Q: The target is SGNH hydrolase-type esterase domain-containing protein, from Verrucomicrobiota bacterium.
Target sequence: MASTPLPSANPFESEVTSLEGRLSQSPIASSPIVFYGSSSIRLWKSLQQDFSGYAVLNCGFGGSRLTDCVRYANRLVIPRKPSAIVIYAGDNDLANGTPPEKVFQSFKQLFSIFRTYSPSIPIAFVSVKPSPARLIFLQNILRFNSLAEDFLKTQPETEYIDVCSDMLGQDRKPIRSLFVSDQIHLNSAGYQILRKDIGEFLSQDCPRAKAIRAQ
Starting binder sequence: NFLDGGNGEEKRKMLEKMAYSVARVFDALIQHLDIYPEDEDAKEIKKIIKFLLRILEVIYALLD

Here is the predicted structure of the unmutated complex.
């Protein structure tokens, strides 16, 4: 009988090691805008096309939680020498039943890592989307988003990008047509909301002169 | 009406707690299976659990 391998100490370690290797082959002289977080970042296949006027890197991994993002930020993000950082995570923490206040503490830990790297680069947080299949968590999602928004308003060189409000209908319920059949992940219409709202942030706070275009 | 009796509010609270607990388990299983993105069995099990989670969302909405 073939033995079952022991699980790694962290379930994302293999994926992170592979991603880290691919990122290390990029030119270090680039000052990219780093997109960091969970599956909504990882699965954004059109990211480079959507922001073709900027040097962008997709550093999303797995179905990561904010706690995982804290664990791996110094390996995945800091060595890229980012000129700006766009964060999307926290939905998987909330869907695991982690209270919003505890998820918010992880967000502050991640933010602190990035501010230790640079006190001045733009850091944006994209609000946790209201996936219809996660309706039972919606109130916790809204509470976490509010905590993150209130915190960022007190911090220099930050932006809270509210995509969540754009994905709720007039009845305050999730707009199903923005999601693929699993009703968790975005379809192309959903990503166009992210493209528009993040594009506004980049045009205001990340002038093209600061970014070196990837070849 | 199951929810309209003298203990209807207590029944509703119990059902909401049960729905929340089940949703946490289903989502945690989906997140665990995401560790094996190329495994065909994991993909099929994830599809089933996502379908069950969507049914749970509908049931939860009916408690409104």
């Amino acid at each position: 009988m073939a033995s079952t391998p022991l699980p790694s100490a962290n379930p994302f370690e293999s994926e992170v090691t592979s991603l880290e290797g691919r990122l290390s082959q990029s030119p270090i002289a680039s000052s990219p805008i780093v997109f960091y977080g969970s599956s909504s970042i990882r699965l954004w296949k059109s990211l480079q096309q959507d922001f073709s006027g900027y040097a962008v890197l997709n550093c999303g991994f797995g179905g990561s939680r904010l706690t995982d993002c804290v664990r791996y930020a110094n390996r995945l993000v800091i060595p890229r020498k980012p000129s700006a950082i766009v964060i999307y995570a926290g939905d998987n923490d909330l869907a695991n039943g982690t209270p919003p206040e505890k998820v918010f503490q992880s967000f502050k830990q991640l933010f602190s890592i990035f501010r230790t790297y640079s006190p001045s680069i733009p850091i944006a947080f994209v609000s946790v989307k209201p996936s219809p299949a996660r309706l039972i968590f919606l109130q916790n999602i809204l509470r976490f988003n509010s905590l993150a928004e209130d915190f960022l308003k007190t911090q220099p060189e930050t932006e809270y990008i509210d995509v969540c409000s754009d994905m709720l209908g007039q009845d305050r319920k999730p707009i199903r047509s923005l999601f693929v059949s699993d009703q968790i992940h975005l379809n192309s219409a959903g990503y166009q909301i992210l493209r528009k709202d993040i594009g506004e942030f980049l045009s205001q706070d990340c002038p093209r002169a600061k970014a070196i275009r990837a070849q | 009406n199951f929810l309209d009796g003298g203990n209807g509010e207590e029944k509703r609270k119990m059902l909401e707690k049960m729905a929340y607990s089940v949703a946490r388990v289903f989502d945690a299983l989906i997140q665990h299976l995401d560790i094996y993105p190329e495994d065909e069995d994991a993909k099929e099990i994830k599809k089933i659990i996502k379908f069950l989670l969507r049914i749970l969302e509908v049931i939860y909405a009916l408690l409104d």
Structures and binding outcomes alike are computed here, not measured. Step 1 is K50M, in the binder's second helix. Rate this substitution as positive, negative or null for affinity.

A: Positive, most likely: a plain predicted improvement, so Met50 is carried forward. The starting design has no pose clear enough to show what Lys50 does. In the new model, Met50 rests against the target's Ala133 and Gln183. A likely reason is that an uncharged, nonpolar side chain suits Ala133 better than lysine's charge does.

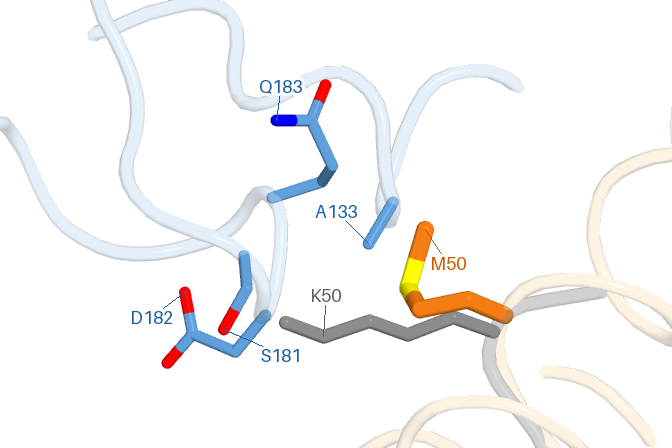
K50M, with the old side chain in gray, the new one in orange and the target's Ala133, Ser181, Asp182 and Gln183 in blue, the old binder being laid onto the new pose. These views use one predicted model apiece and draw its polar contacts as dashes; the text counts only contacts that most of the models share.

Q: Step 2 puts K46F, also in the second helix, on the best design so far. Explain how it changes binding to the target.

A: It erodes binding, by a large margin in the prediction, so Lys46 stays. Lys46 has no steady contact with the target, so no lost interaction accounts for the drop. The phenylalanine variant has no reliable modelled pose either. The cause stays open, though a large, greasy side chain in place of a charged one may be a poor trade where the target offers it no clear partner.

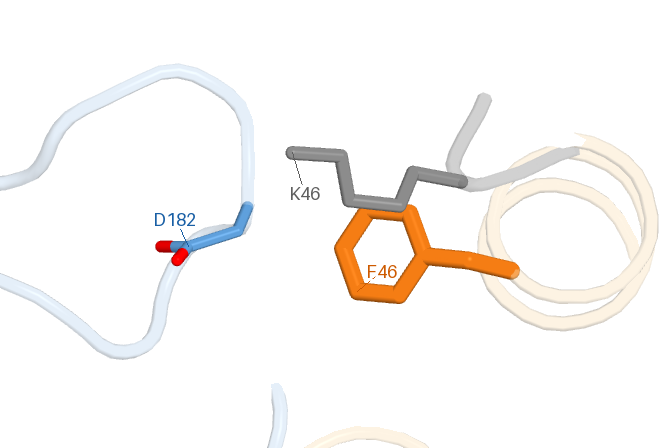
K46F, drawn with the target's Asp182.

Q: Step 3 is R54N, again in the second helix. Would it be a gain or a loss for binding to the target?

A: A loss, and a large one by prediction; the best design so far keeps Arg54. That residue lies against the target's Arg176, positive charge near positive charge, so removing it might look helpful. The prediction says otherwise, and without a trustworthy pose for Asn54 the contacts don't explain why.

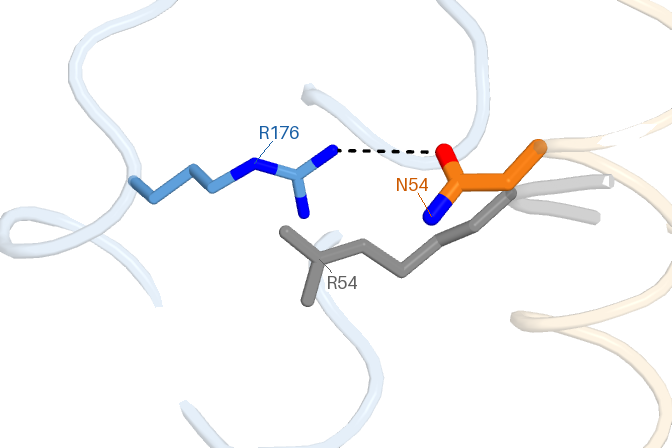
R54N, drawn with the target's Arg176.

Q: Step 4 moves to the first helix with Q31S. With this variant, does the binder become less sticky toward the target?

A: Yes, much less sticky, as modelled, and Gln31 is kept. In the best design so far, Gln31 makes only light contact with the target's Gly63, Asn92, Arg134 and Ile184. The shorter serine probably reaches less of that surface, but its own pose is too uncertain to confirm this.

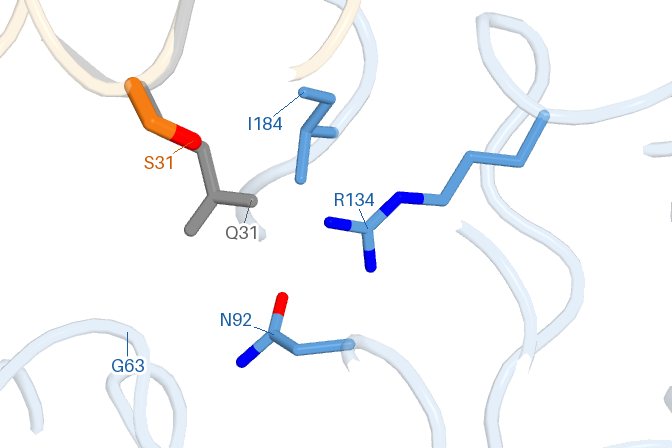
Q31S, with the variant laid onto the earlier design's pose, near the target's Gly63, Asn92, Arg134 and Ile184.

Q: Step 5 is R24S, in the first helix. Does the variant enhance binding of the binder to the target?

A: No, it reduces binding, with a large predicted drop, so Arg24 remains. Arg24 hydrogen-bonds to the backbone of the target's Asn96 and lies against Asn96, Gly97 and Phe137. Serine is polar too, but much shorter, so it probably cannot cover the same ground. No dependable pose shows what Ser24 does instead.

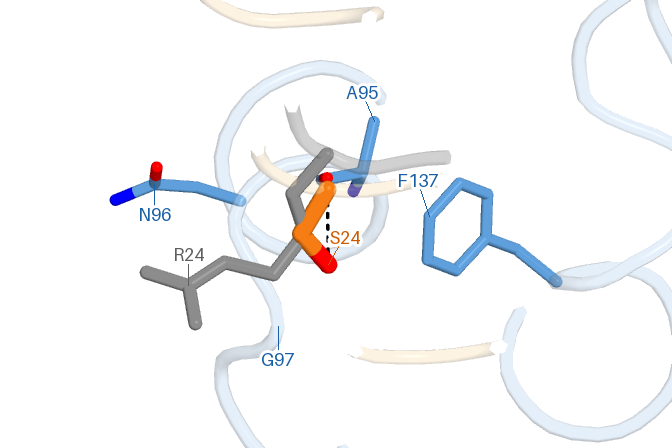
R24S, drawn with the target's Ala95, Asn96, Gly97 and Phe137.

Q: Step 6 returns to position 54 with R54F, a bulky aromatic this time. How does it change affinity for the target?

A: Probably lowers it. The predicted loss is plain, though not as large as with asparagine, and Arg54 stays. Neither a smaller polar residue nor a large aromatic one replaces this arginine, despite its closeness to the target's Arg176. Phe54 also lacks a clear pose, so the reason remains unknown.

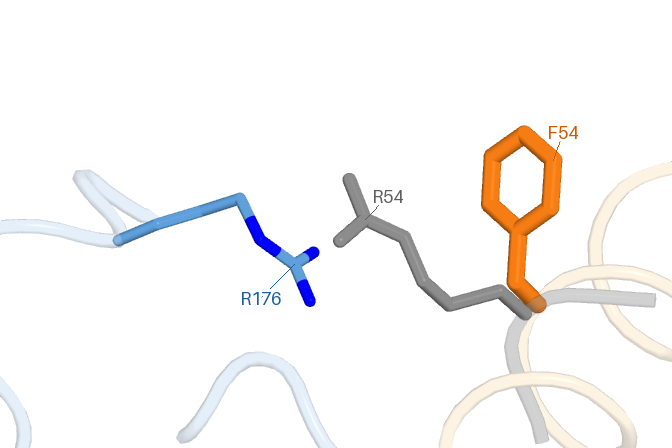
R54F, drawn with the target's Arg176.

Q: Step 7 is Y60I, near the end of the second helix. Is it positive, negative or null for affinity?

A: Negative, most likely, and strongly so; Tyr60 is kept. Tyr60 sits against the target's Ile136. Isoleucine is nonpolar as well, so greasiness alone is apparently not enough here, and the tyrosine's aromatic ring or its hydroxyl may matter. The variant's pose is too unsure to tell which.

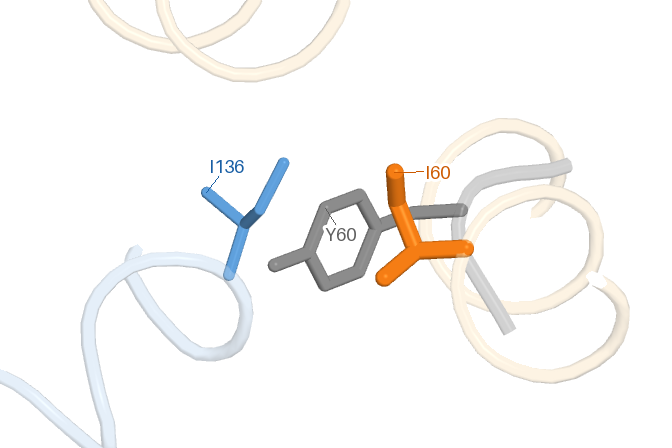
Y60I, drawn with the target's Ile136.

Q: Step 8 is A23V, in the first helix. What does it do to binding?

A: It erodes binding, again by a large predicted margin, and Ala23 stays in the best design so far. Ala23 touches the target's Phe137. Valine is only a little bigger, but the extra bulk may be hard to fit at this spot. That is a tentative reading, since Val23 gives no settled pose.

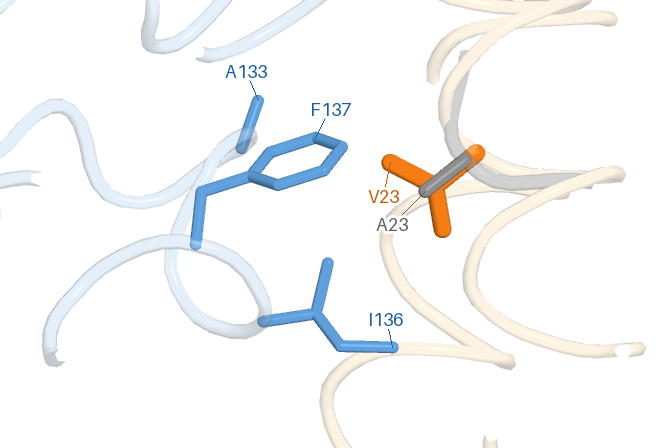
A23V, drawn with the target's Ala133, Ile136 and Phe137.

Q: Step 9 goes the other way in size, with A23G. A gain or a loss for binding to the target?

A: A gain, and a large one by prediction, so Gly23 joins Met50 in the best design so far. Gly23 itself has only slight contact with Phe137, but the whole binder shifts. Glu16 and Ala19 now rest on the target's Ile136, and Phe26 on Ala133. Tyr20 leaves Ile136, while Asp34 moves away from Asp182, a residue of the same charge. The smaller residue probably allows a better fit overall, with the benefit coming through its neighbors.

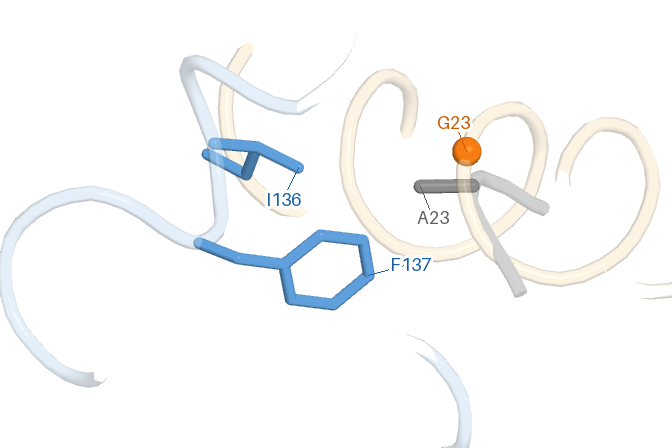
A23G, drawn with the target's Ile136 and Phe137.

Q: Step 10 is D27S, one helical turn further along the first helix. Does this substitution make the binder less sticky toward the target?

A: No, it becomes stickier: a plain predicted gain, and Ser27 is carried forward. That is notable, because Asp27 forms a salt bridge with the target's Arg134 and also touches Ala95. Ser27 keeps a hydrogen bond to Arg134 without the charge. Elsewhere, Ile30 reaches His185 and Asp34 hydrogen-bonds to Ser39, though Asp34 gives up its packing on Gly63. Those new contacts may outweigh the lost salt bridge, but the model doesn't separate their effects.

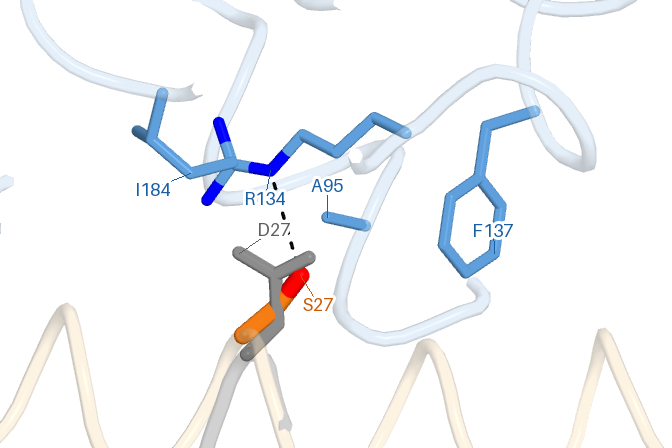
D27S, drawn with the target's Ala95, Arg134, Phe137 and Ile184.

Q: Step 11 revisits position 23 with G23V, now on the shifted pose. Does it enhance binding?

A: No, it reduces binding, a plain predicted loss, so Gly23 stays. Val23 actually touches more of the target than glycine does: Arg134, Ile136 and Phe137. Meanwhile Arg24 loses its packing on Gly97 and Phe137, and Ile30 loses His185. Asp34 gains a hydrogen bond from its backbone to Arg42, which evidently doesn't compensate. As before, added bulk at 23 seems to cost more than it brings.

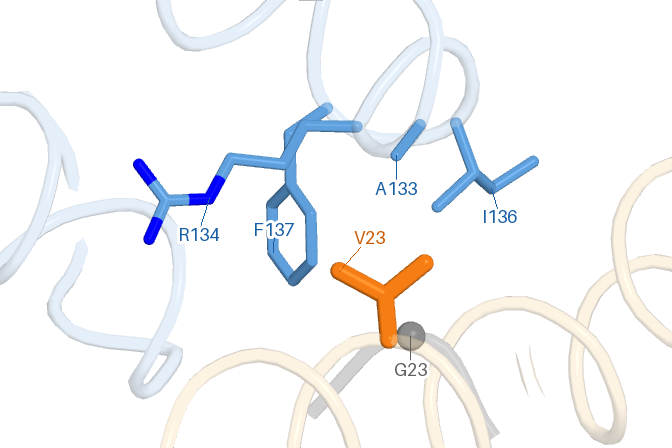
G23V, drawn with the target's Ala133, Arg134, Ile136 and Phe137.

Q: Step 12 is Q31T, in the first helix. How does it change affinity for the target?

A: Probably leaves it unchanged, so the best design so far still carries Gln31. Gln31 hydrogen-bonds to the backbone of the target's Gly63 and packs against it. Thr31 keeps the packing but not the hydrogen bond, and Arg24 lets go of Gly97. That hydrogen bond therefore seems to add little. The heavy loss with serine came on an earlier design with a different pose, so the two results aren't strictly comparable.

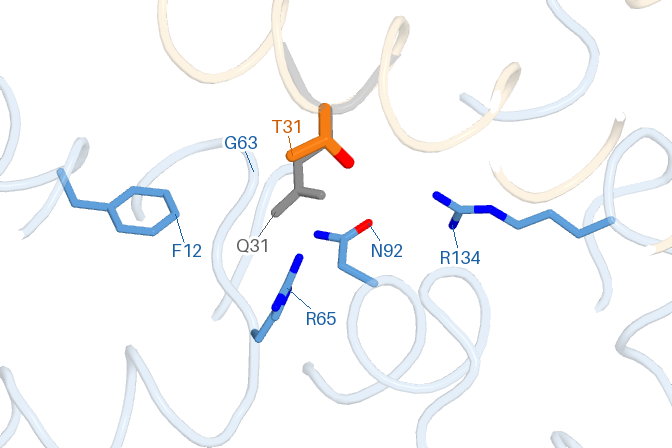
Q31T, drawn with the target's Phe12, Gly63, Arg65, Asn92 and Arg134.

Q: Step 13 is S27N, which tries a larger polar residue at 27. Positive, negative or null for affinity?

A: Null, most likely, and Ser27 is retained. Asn27 keeps the hydrogen bond to the target's Arg134 and adds packing on Arg134 and Ala95, while Ile30 loses His185. The gain and the loss may roughly cancel. An uncharged polar residue seems to suit this spot, whether small or somewhat larger.

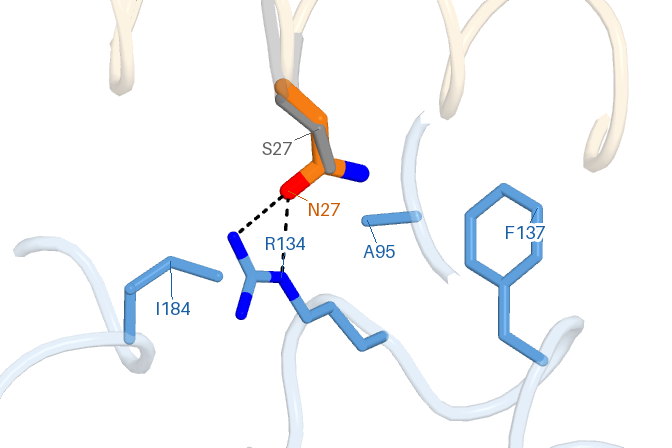
S27N, drawn with the target's Ala95, Arg134, Phe137 and Ile184.

Q: Step 14 is E57I, in the second helix. Explain briefly how it changes binding to the target.

A: It erodes binding, with a large predicted loss, so Glu57 stays. Glu57 forms a salt bridge with the target's Arg176, and Ile57 makes only faint contact there. An uncharged side chain cannot answer that positive charge, which is the likeliest reason. Contacts from Arg24 to Gly97, Ile30 to His185 and Met50 to Ser181 disappear as well.

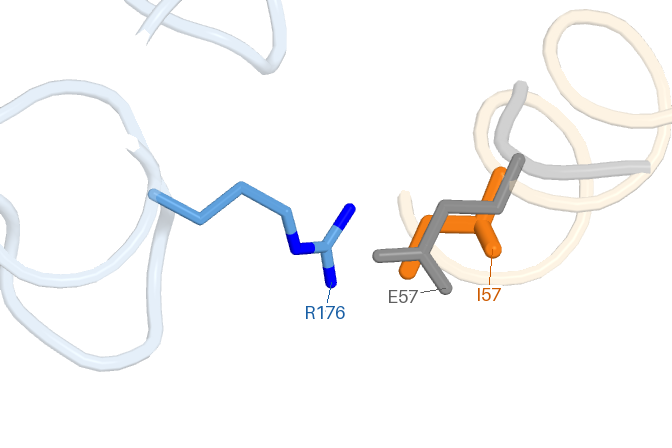
E57I, drawn with the target's Arg176.

Q: Step 15 is D34L, toward the end of the first helix. A gain or a loss for binding to the target?

A: A loss, plain rather than large in the prediction, and Asp34 is kept. Asp34 hydrogen-bonds to the target's Ser39 and His185 and packs on Gly62. Leu34 still packs on Gly62 and Ser39, and its backbone hydrogen-bonds to Arg42, but its nonpolar side chain cannot replace the lost hydrogen bonds. Tyr20 gains one to the backbone of Gly97, while Arg24, Ile30 and Met50 lose contacts with Gly97, His185 and Ser181.

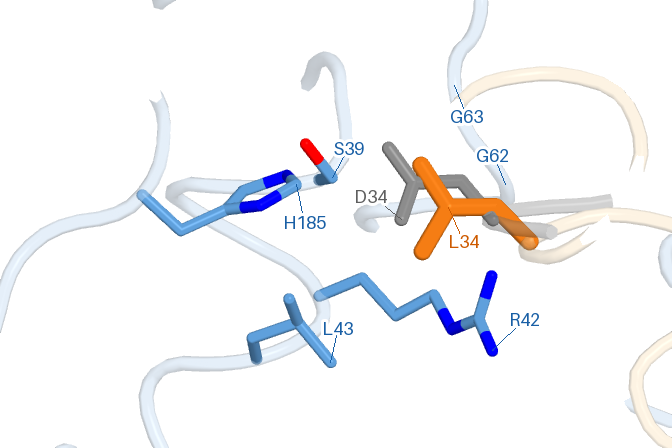
D34L, drawn with the target's Ser39, Arg42, Leu43, Gly62, Gly63 and His185.

Q: Which design comes out best overall?

A: The one carrying K50M, A23G and D27S, predicted to bind far better than the start.
Final binder sequence: NFLDGGNGEEKRKMLEKMAYSVGRVFSALIQHLDIYPEDEDAKEIKKIIMFLLRILEVIYALLD

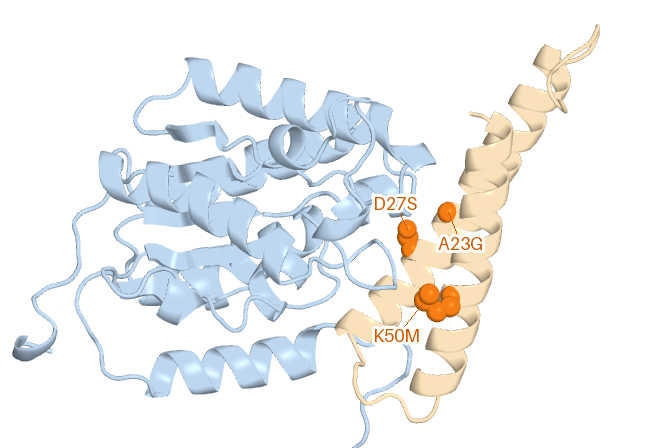
The whole final complex, with the target in pale blue, the binder in pale orange and the side chains that differ from the start as orange spheres.

Q: What does this target want from a binder?

A: The predictions favor two helices that each match a different part of the surface. On the first, position 23 wants the smallest residue, and valine loses on both poses tried. Position 24 favors a long arginine that reaches the backbone of Asn96, and position 27 an uncharged polar residue facing Arg134. Position 34 favors aspartate, for Ser39 and His185. Position 31 tolerates glutamine or threonine; serine does badly, though only an earlier design tests it.

On the second helix, position 50 favors nonpolar methionine over lysine, and position 57 a negative charge for Arg176. Position 60 favors tyrosine, which in the final model also hydrogen-bonds to the backbone of Ala133, Leu135 and Ile136. Arginine at 54 is best left alone, though the contacts don't say why.

What to avoid, by the same predictions, is bulk at 23, a greasy residue in place of the charges at 34 and 57, and phenylalanine at 46.